The target was mouse metalloproteinase inhibitor 1.

Target sequence: CSCAPPHPQTAFCNSDLVIRAKFMGSPEINETTLYQRYKIKMTKMLKGFKAVGNAADIRYAYTPVMESLCGYAHKSQNRSEEFLITGRLRNGNLHISACSFLVPWRTLSPAQQRAFSKTYSAGCGVCTVFPCLSIPCKLESDTHCLWTDQVLVGSEDYQSRHFACLPRNPGLCTWRSLGAR

Starting minibinder: MRIKRYLETNGERYEVTLEFPDSVSEERARELADEAVERAREKGMDYQEILVQILQFLKEHGAKLIRFRPIELD

Modelled complex:
């Protein structure tokens, strides 16, 4: 499976569900459908309330069994560790893949944690994180923010870690620092 | 060869680290780094505009942008 991780804001905006949850053991495999599901304990829903309701309890994360279909393989044995999980809804079920933005919650900075809780939402549907895959590139729209992490040597994913693409004025989006006062 | 510069514009301060190929002399690399920063300062650009301008300039000279981030003025 080959995929580039998206900017976190893109992952947030394109996902049906964004939750905080713990993985509760080995997956259950369905050999007929070739899907597996991880039992999870959701501790908080950050996005998805319209689709599933405020009282919804997301108990499983579904993913392909086969790695060639980008099936997610959970490696940690720590059932107490909380993960940020982004995914799509399919037939009422949370689906994730190896390409999903899915990381331990503790590895996110406080600014990134606030971004998933509130900040990124303000940019969804209004602003676009637009990738620069090779130089030269330019802004083709006032509502785009040029995402250059992929072309900067030694960037350490700086824009992914520190910026959100948010409206500044009607019809204008710009990078806004997540650590800005 | 890596060269660090600071850029201050519109009340923001930025750290800029550039890398030039070995074929570019130290004297020339420093001159180009100064030019890249000066162009951005003269235009009164915001972060996104500065980033695009610097990337275009560096491609013209076979250079790379290693780091470009805002820093606090103190």
């Amino acid at each position: 499976c080959s995929c580039a991780p998206p900017h976190p804001q893109t992952a947030f905006c394109n996902s049906d569900l964004v939750i905080r949850a713990k993985f509760m053991g080995s997956p259950e495999i369905n050999e007929t459908t070739l899907y597996q599901r991880y039992k999870i304990k959701m501790t908080k829903m950050l996005k998805g309330f319209k689709a599933v309701g405020n009282a919804a309890d997301i108990r499983y994360a579904y993913t392909p069994v086969m790695e060639s279909l980008c099936g997610y393989a959970h490696k940690s044995q720590n059932r107490s560790e909380e993960f940020l999980i982004t995914g799509r809804l399919r037939n009422g079920n949370l689906h994730i893949s190896a390409c999903s933005f899915l990381v331990p919650w503790r590895t996110l900075s406080p600014a990134q944690q606030r971004a998933f809780s509130k900040t990124y939402s303000a940019g969804c549907g209004v602003c676009t994180v637009f990738p620069c895959l090779s130089i030269p590139c330019k802004l083709e729209s006032d509502t785009h923010c040029l995402w250059t992490d992929q072309v900067l040597v030694g960037s350490e994913d700086y824009q992914s870690r520190h910026f959100a693409c948010l409206p500044r004025n009607p019809g204008l989006c710009t990078w806004r620092s997540l650590g800005a006062r | 060869m890596r060269i660090k510069r600071y850029l201050e514009t519109n009340g923001e301060r930025y750290e800029v680290t550039l890398e030039f190929p070995d074929s570019v002399s130290e004297e020339r690399a420093r001159e180009l780094a100064d030019e890249a920063v000066e162009r951005a300062r003269e235009k009164g650009m915001d972060y996104q505009e500065i980033l695009v301008q610097i990337l275009q300039f560096l491609k013209e000279h076979g250079a790379k942008l290693i780091r470009f981030r805002p820093i606090e003025l103190d």

Every structure and every effect on binding described here was computed with a predictive model, and none was measured.

The first mutant carried Q56Y, in the binder's second helix, and the calculation rated it as poorly as the starting design. Neither sequence could be placed on the target with confidence, so no contact could be assigned to the glutamine or the tyrosine. The starting design remained the current lead.

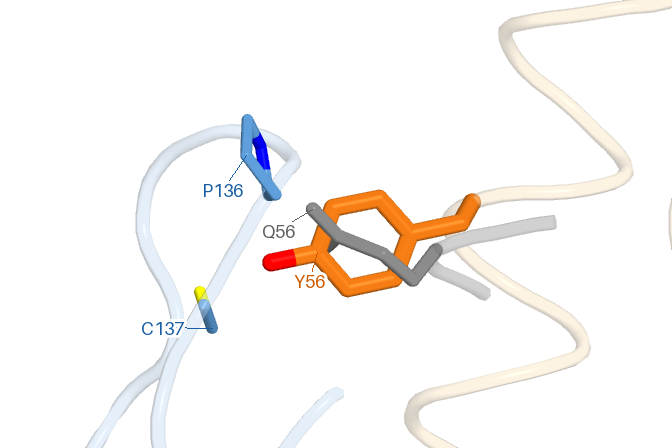
Q56Y near target Pro136 and Cys137, with the old side chain in gray, the new one in orange and target residues in blue. Dashes in these pictures mark polar contacts in a single prediction; the text counts only contacts that most of the models share.

V52K, one turn earlier in the same helix, was neither favored nor disfavored. Exchanging a small hydrophobic side chain for a long, positively charged one still left the binder without a dependable position on the target.

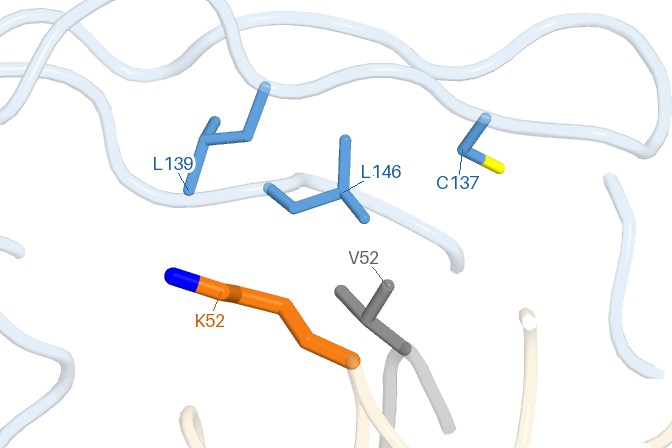
V52K with target Cys137, Leu139 and Leu146.

The calculation was also indifferent to Q48H, near the start of that helix. With an imidazole ring in place of the amide, the complex stayed unresolved, so the mutant revealed little about which side chain suited the position.

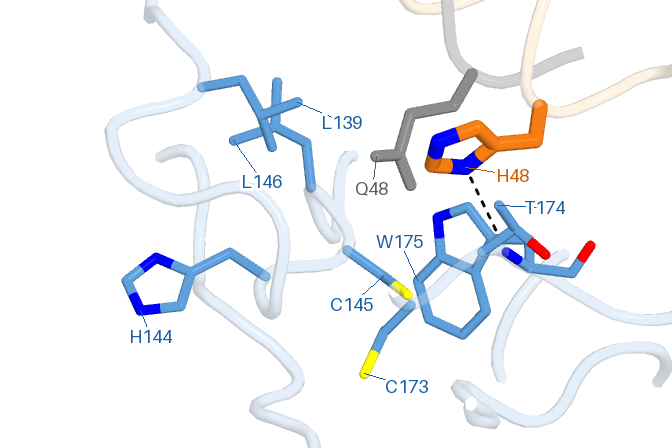
Q48H among target residues including Leu139, Cys145 and Trp175.

A triple mutant combined E12V in the second strand, V52Q in the second helix and G62E in a loop, and it fared just as poorly as the current lead. No credible binding mode emerged, and none of the substitutions was kept.

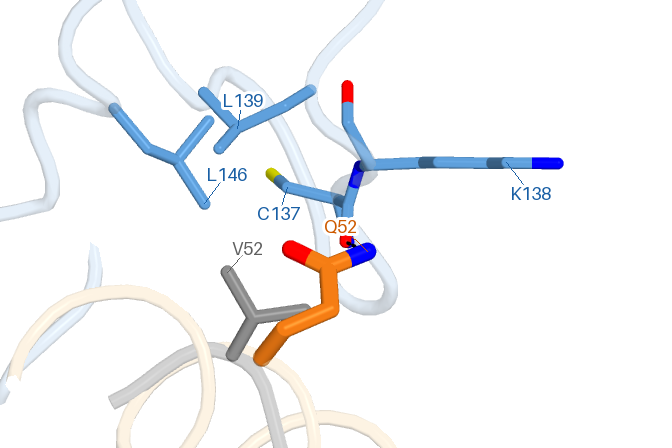
V52Q with target Cys137, Lys138, Leu139 and Leu146.

P70D, in the third strand, was strongly favored by the calculation. The binder now took up a defined position, with the backbone of its Asp70 hydrogen-bonded to target Tyr158. Proline has no amide hydrogen and restricts the shape of the main chain, which often makes it awkward in a strand. Since the new bond involved the backbone, the gain probably owed more to removing proline than to adding a carboxylate. This mutant became the current lead.

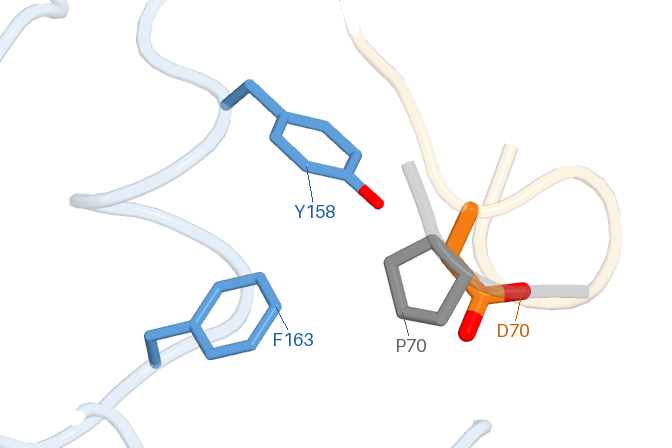
P70D with target Tyr158 and Phe163.

Q48N, made on this new background, was strongly disfavored. In the current lead, binder Gln48 lay against target Leu139, Cys145 and Trp175 and formed hydrogen bonds to the backbone of target His144, Leu146 and Cys173. With asparagine, the model could no longer place the binder reliably. Asparagine carries the same amide on a side chain one methylene shorter, which suggested that reach mattered here as well as hydrogen-bonding chemistry.

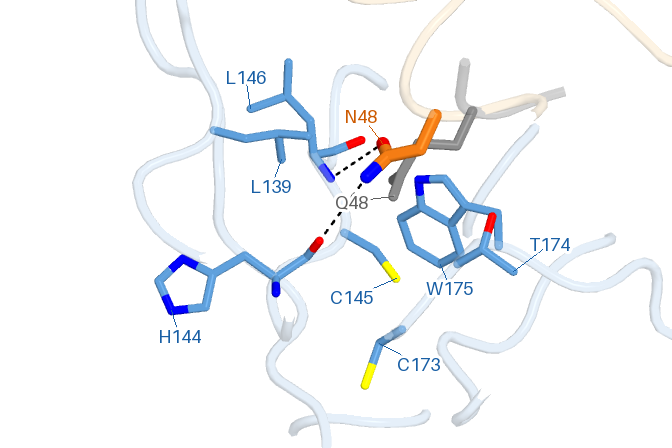
Q48N among target residues including His144, Leu146, Cys173 and Trp175.

L65I, in the third strand, left the assessment about where it was. Both isomers rested against target Leu152. Elsewhere, binder Leu51 and Leu55 gained packing against target Thr148 and Ile135, respectively, and binder Asp74 paired with target Arg161. The losses included the salt bridge from binder Glu49 to target Arg168 and the hydrogen bond from binder Gln48 to target Cys173. These shifts apparently balanced, and leucine was retained.

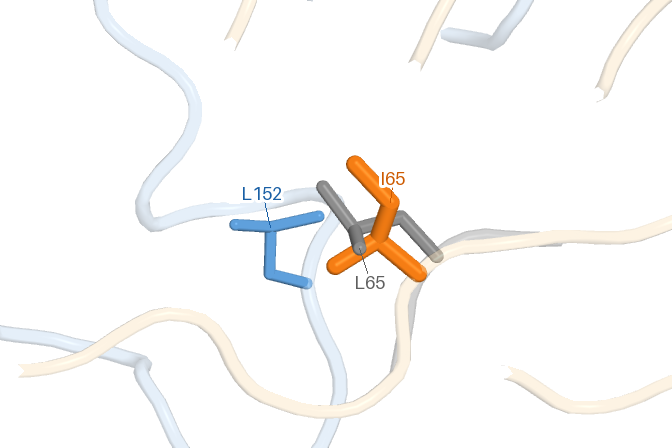
L65I beside target Leu152.

The next mutant joined Q48Y, E49K and L51N in the second helix, and the calculation disfavored it heavily. No trustworthy complex remained. Tyrosine replaced the hydrogen-bonded glutamine, lysine reversed the charge that had paired with target Arg168, and asparagine put a polar group where leucine had grazed target Leu146, Thr148 and Gln159. Each was a plausible cause, but their effects could not be separated.

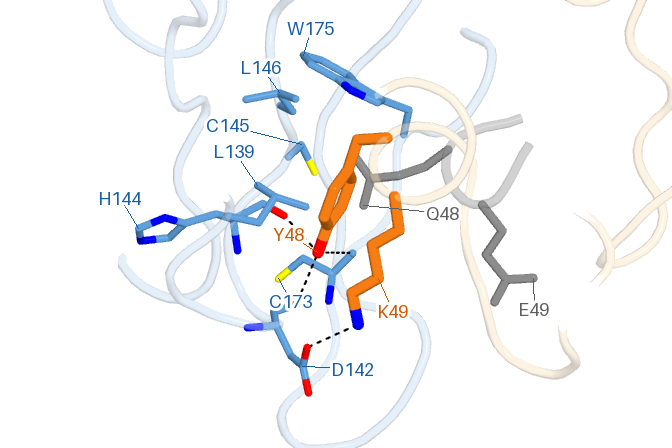
Q48Y and E49K with target residues including Leu139, Asp142, His144 and Trp175.

L51F on its own was also strongly disfavored. Although binder Leu51 had made only light contact with target Leu146, Thr148 and Gln159, phenylalanine cost the binder its defined placement. The larger, rigid ring may not have fitted the available space, or it may have disturbed the packing of the helix within the binder.

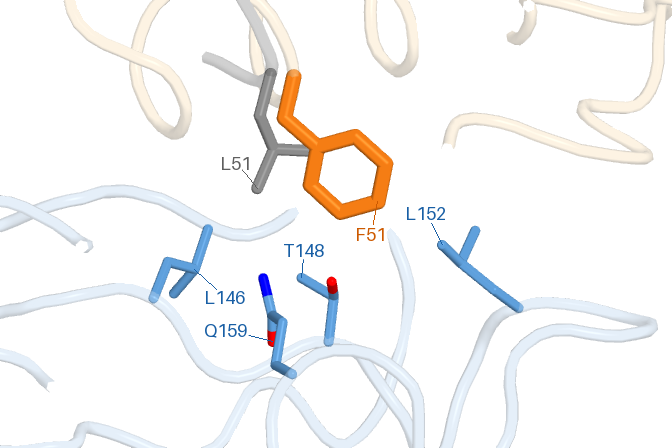
L51F with target Leu146, Thr148, Leu152 and Gln159.

I66L, in the third strand, made no appreciable difference to the calculation. Either side chain only brushed target Leu152 and Val153. Farther along the binder, Asp74 gained a salt bridge to target Arg161 but also approached the like charge of target Glu156, an attraction and a repulsion that may have offset each other. The current lead was unchanged.

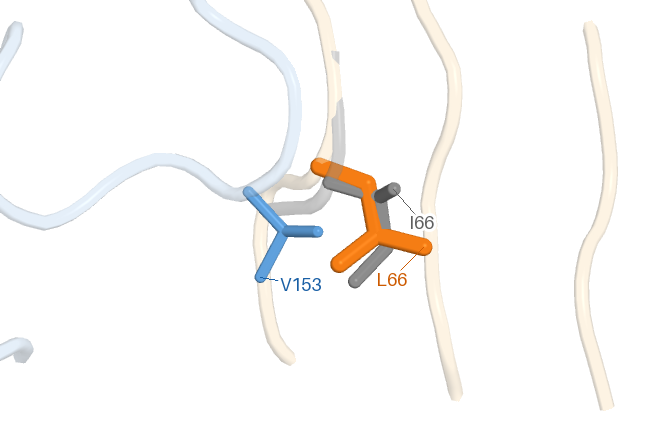
I66L beside target Val153.

At the neighboring position, R67G was disfavored by a wide margin. Binder Arg67 had made only glancing contact with target Gly154, yet with glycine the whole arrangement became uncertain. So slight a contact did not explain the loss. Glycine is flexible and a poor strand former, and it may have loosened a stretch of backbone that lay along the target.

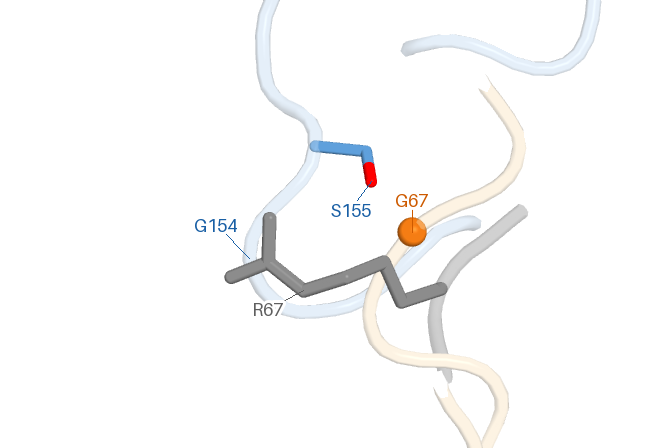
R67G with target Gly154 and Ser155.

L51N and L65I were then combined with D74S, at the binder's C-terminus, and the mutant was strongly disfavored. The model found no convincing way to dock it. L65I had been tolerated alone, and binder Asp74 had no persistent target partner in the current lead, so suspicion fell on the polar replacement of binder Leu51. That reading agreed with the other losses involving position 51, although L51N was never tested alone.

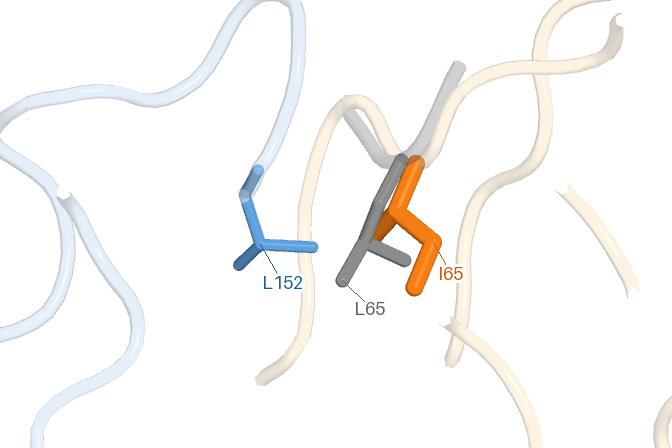
L65I beside target Leu152, with the old binder laid onto the new pose.

Another mutant brought together K4R in the first strand with L65F and R67G in the third, and the calculation disfavored it. Binder position 4 had no lasting target contact before or after, Phe65 kept the packing against target Leu152, and binder Gly67 skimmed target Val153 and Ser155. Some packing appeared elsewhere, but binder Arg69 lost its hydrogen bond to the backbone of target Gly154, and binder Leu73 lost both its hydrogen bond and its packing with target His162. A loosened strand would again fit, though it was unclear why a defined complex survived R67G in this company.

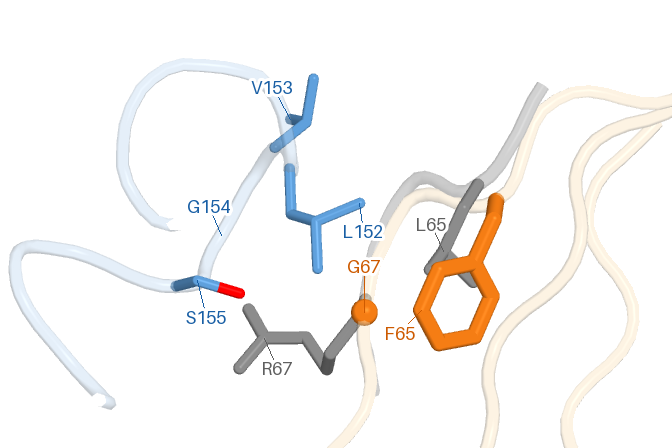
L65F and R67G with target Leu152, Val153, Gly154 and Ser155.

Q53R and L58A in the second helix, together with I71L in the loop after the third strand, were strongly favored by the calculation. None of these positions touched the target consistently before or after, and the only change in contacts was that binder Tyr47 ceased to pack against target Gln159. The contacts therefore did not explain the gain. An effect on the binder's own fold was possible, but no single substitution could be credited. All three were carried forward with P70D in the current lead.

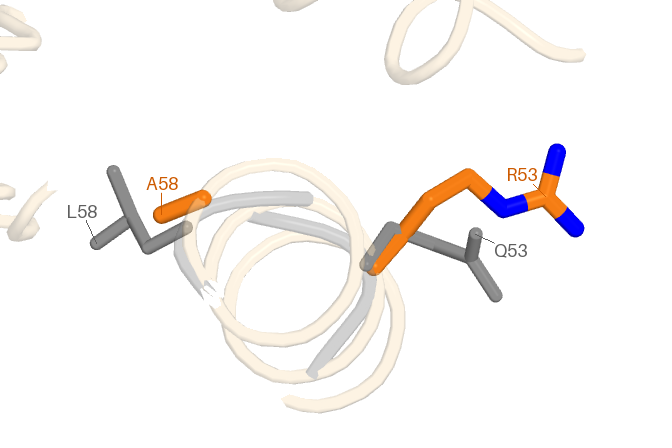
L58A and Q53R, with no target residue close enough to be drawn.

The calculation strongly disfavored the next substitution, Q48A. In the current lead, binder Gln48 nestled against target Leu139, Cys145 and Trp175, with hydrogen bonds to that tryptophan and to the backbone of target His144 and Leu146. A methyl group could supply none of those side-chain bonds and little of the packing, and the predicted complex lost its definition. Together with Q48N, this pointed to the glutamine as an anchor that relied on its full length.

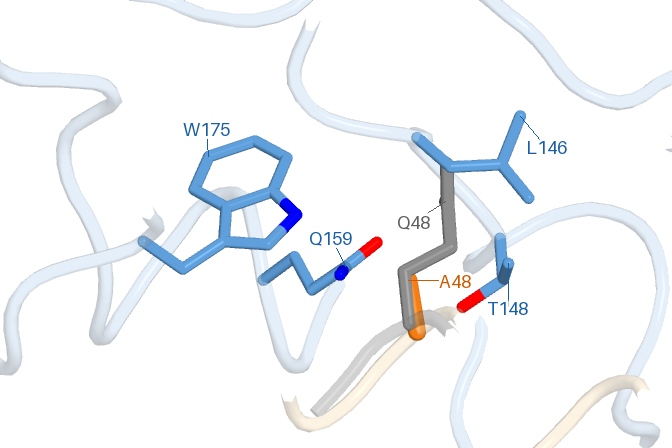
Q48A with target Leu146, Thr148, Gln159 and Trp175, the old binder laid onto the new pose.

D70I returned to the third strand and was favored. Binder Ile70 preserved the backbone hydrogen bond to target Tyr158 and added packing against target Phe163, while binder Tyr47 gave up its packing against target Tyr158. Aspartate was thus unnecessary for the bond. A branched hydrocarbon probably suited both the strand and the neighboring aromatic ring better than a carboxylate had, and this mutant became the current lead.

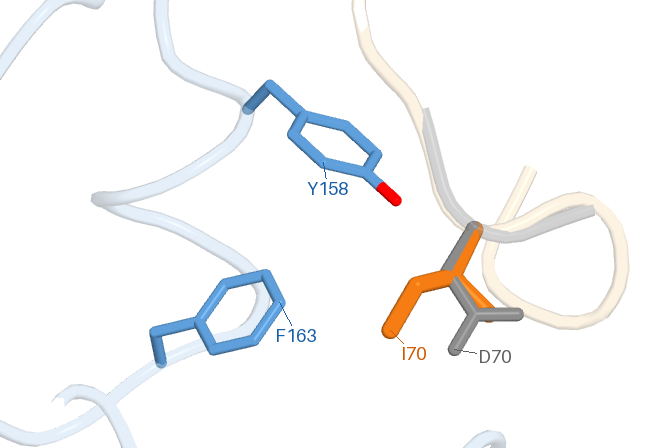
D70I with target Tyr158 and Phe163.

E49D and K59E in the second helix, combined with I70L, came out about level with the current lead. Binder Asp49 kept the salt bridge to target Arg168, and binder Glu59 lay against target Pro136 as lysine had, suggesting that this contact did not depend on the sign of the charge. Binder Leu70 held the backbone bond to target Tyr158 but lost the packing on target Phe163. Hydrogen bonds to target Val153, Gly154 and Trp175 also disappeared, perhaps offset by a new backbone bond from binder Gly44 to target Arg168 and the return of binder Tyr47 to target Tyr158. The substitutions were not adopted.

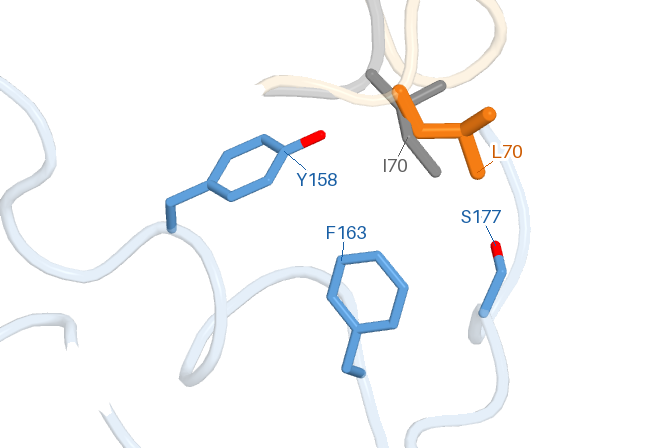
I70L with target Tyr158, Phe163 and Ser177.

K64D and F68L in the third strand, with D74R at the C-terminus, were together neither favored nor disfavored. Binder position 64 still had no regular partner, and Leu68 retained only a faint contact with target Tyr158. Binder Arg74 lightly met target Ser177, Gly179 and Ala180, whereas the aspartate had grazed target Tyr158. The backbone bond of binder Ile66 moved from target Val153 to Gly154, and binder Tyr47 gained packing while Leu73 lost contacts with target His162 and Phe163. The current lead stood.

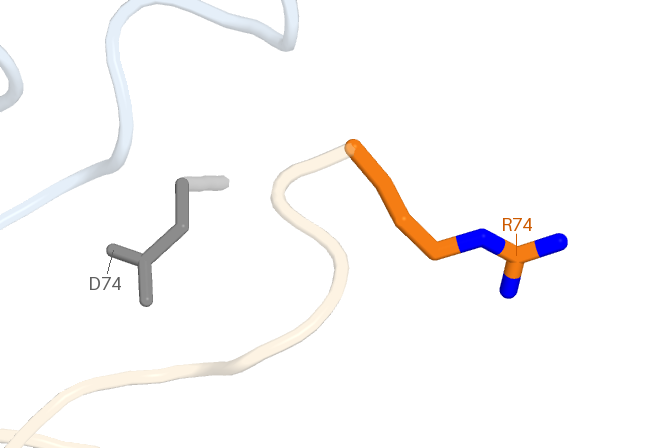
D74R with the old binder laid onto the new pose and no target residue close enough to be drawn.

D74Y alone was strongly disfavored by the calculation. The tyrosine traded a marginal contact with target Tyr158 for equally marginal ones with target Arg161 and His162. Binder Ile66 again switched its backbone bond to target Gly154, binder Arg69 gained interactions with target Ser155 and Glu156, and binder Leu73 came away from target Phe163. The same losses had been tolerated in the mutant containing D74R, so the contacts did not account for the size of the penalty.

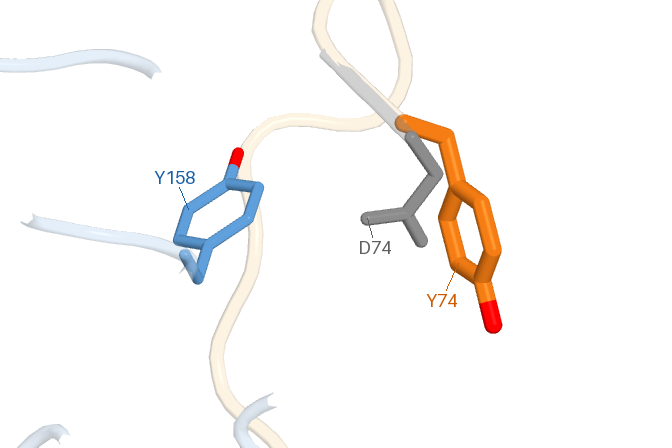
D74Y beside target Tyr158.

The best design overall was therefore the mutant produced by D70I. It differed from the starting design by Q53R, L58A, P70I and I71L, was strongly favored over it, and had a confidently predicted interface.

Final minibinder: MRIKRYLETNGERYEVTLEFPDSVSEERARELADEAVERAREKGMDYQEILVRILQFAKEHGAKLIRFRILELD

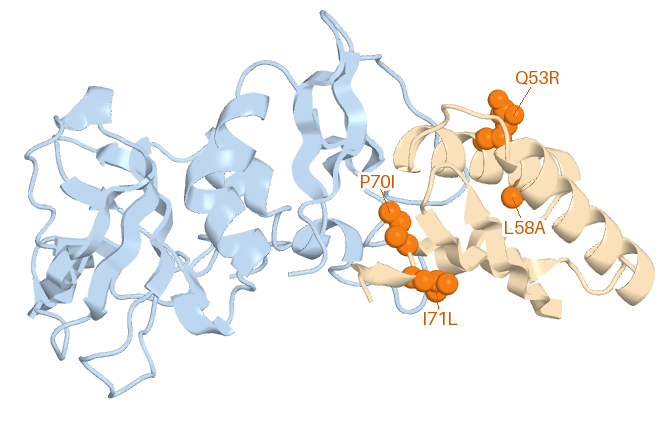
The whole final complex, with the target in pale blue, the binder in pale orange and the side chains that differ from the start as orange spheres.

Taken together, the predictions favored a binder that met this target with its second helix and third strand. On the helix they favored glutamine at position 48, long enough to pack among target Leu139, Cys145 and Trp175 while bonding to the backbone of target His144 and Leu146. Acidic side chains at binder positions 46 and 49 paired with target Arg168, and either glutamate or aspartate made the bridge from position 49. Around them, binder Tyr47 packed against target Phe163 and Trp175, binder Val52 against target Leu139, and binder Lys59 against target Pro136.

Along the strand, the predictions favored a backbone able to hydrogen-bond to the target, supported by aliphatic side chains. Leucine or isoleucine at binder position 65 covered target Leu152, binder Ile66 and Arg69 bonded to the backbone of target Val153 and Gly154, and binder Leu73, just past the strand, engaged target His162 and Phe163. Isoleucine at position 70 offered both a backbone bond to target Tyr158 and a nonpolar surface for target Phe163. Binder Arg53, Ala58 and Leu71 were favored as a set, despite having no steady contact with the target. The calculation argued against proline at binder position 70, glycine at 67, a shortened side chain at 48, tyrosine at 74, and phenylalanine or, less certainly, asparagine in place of Leu51.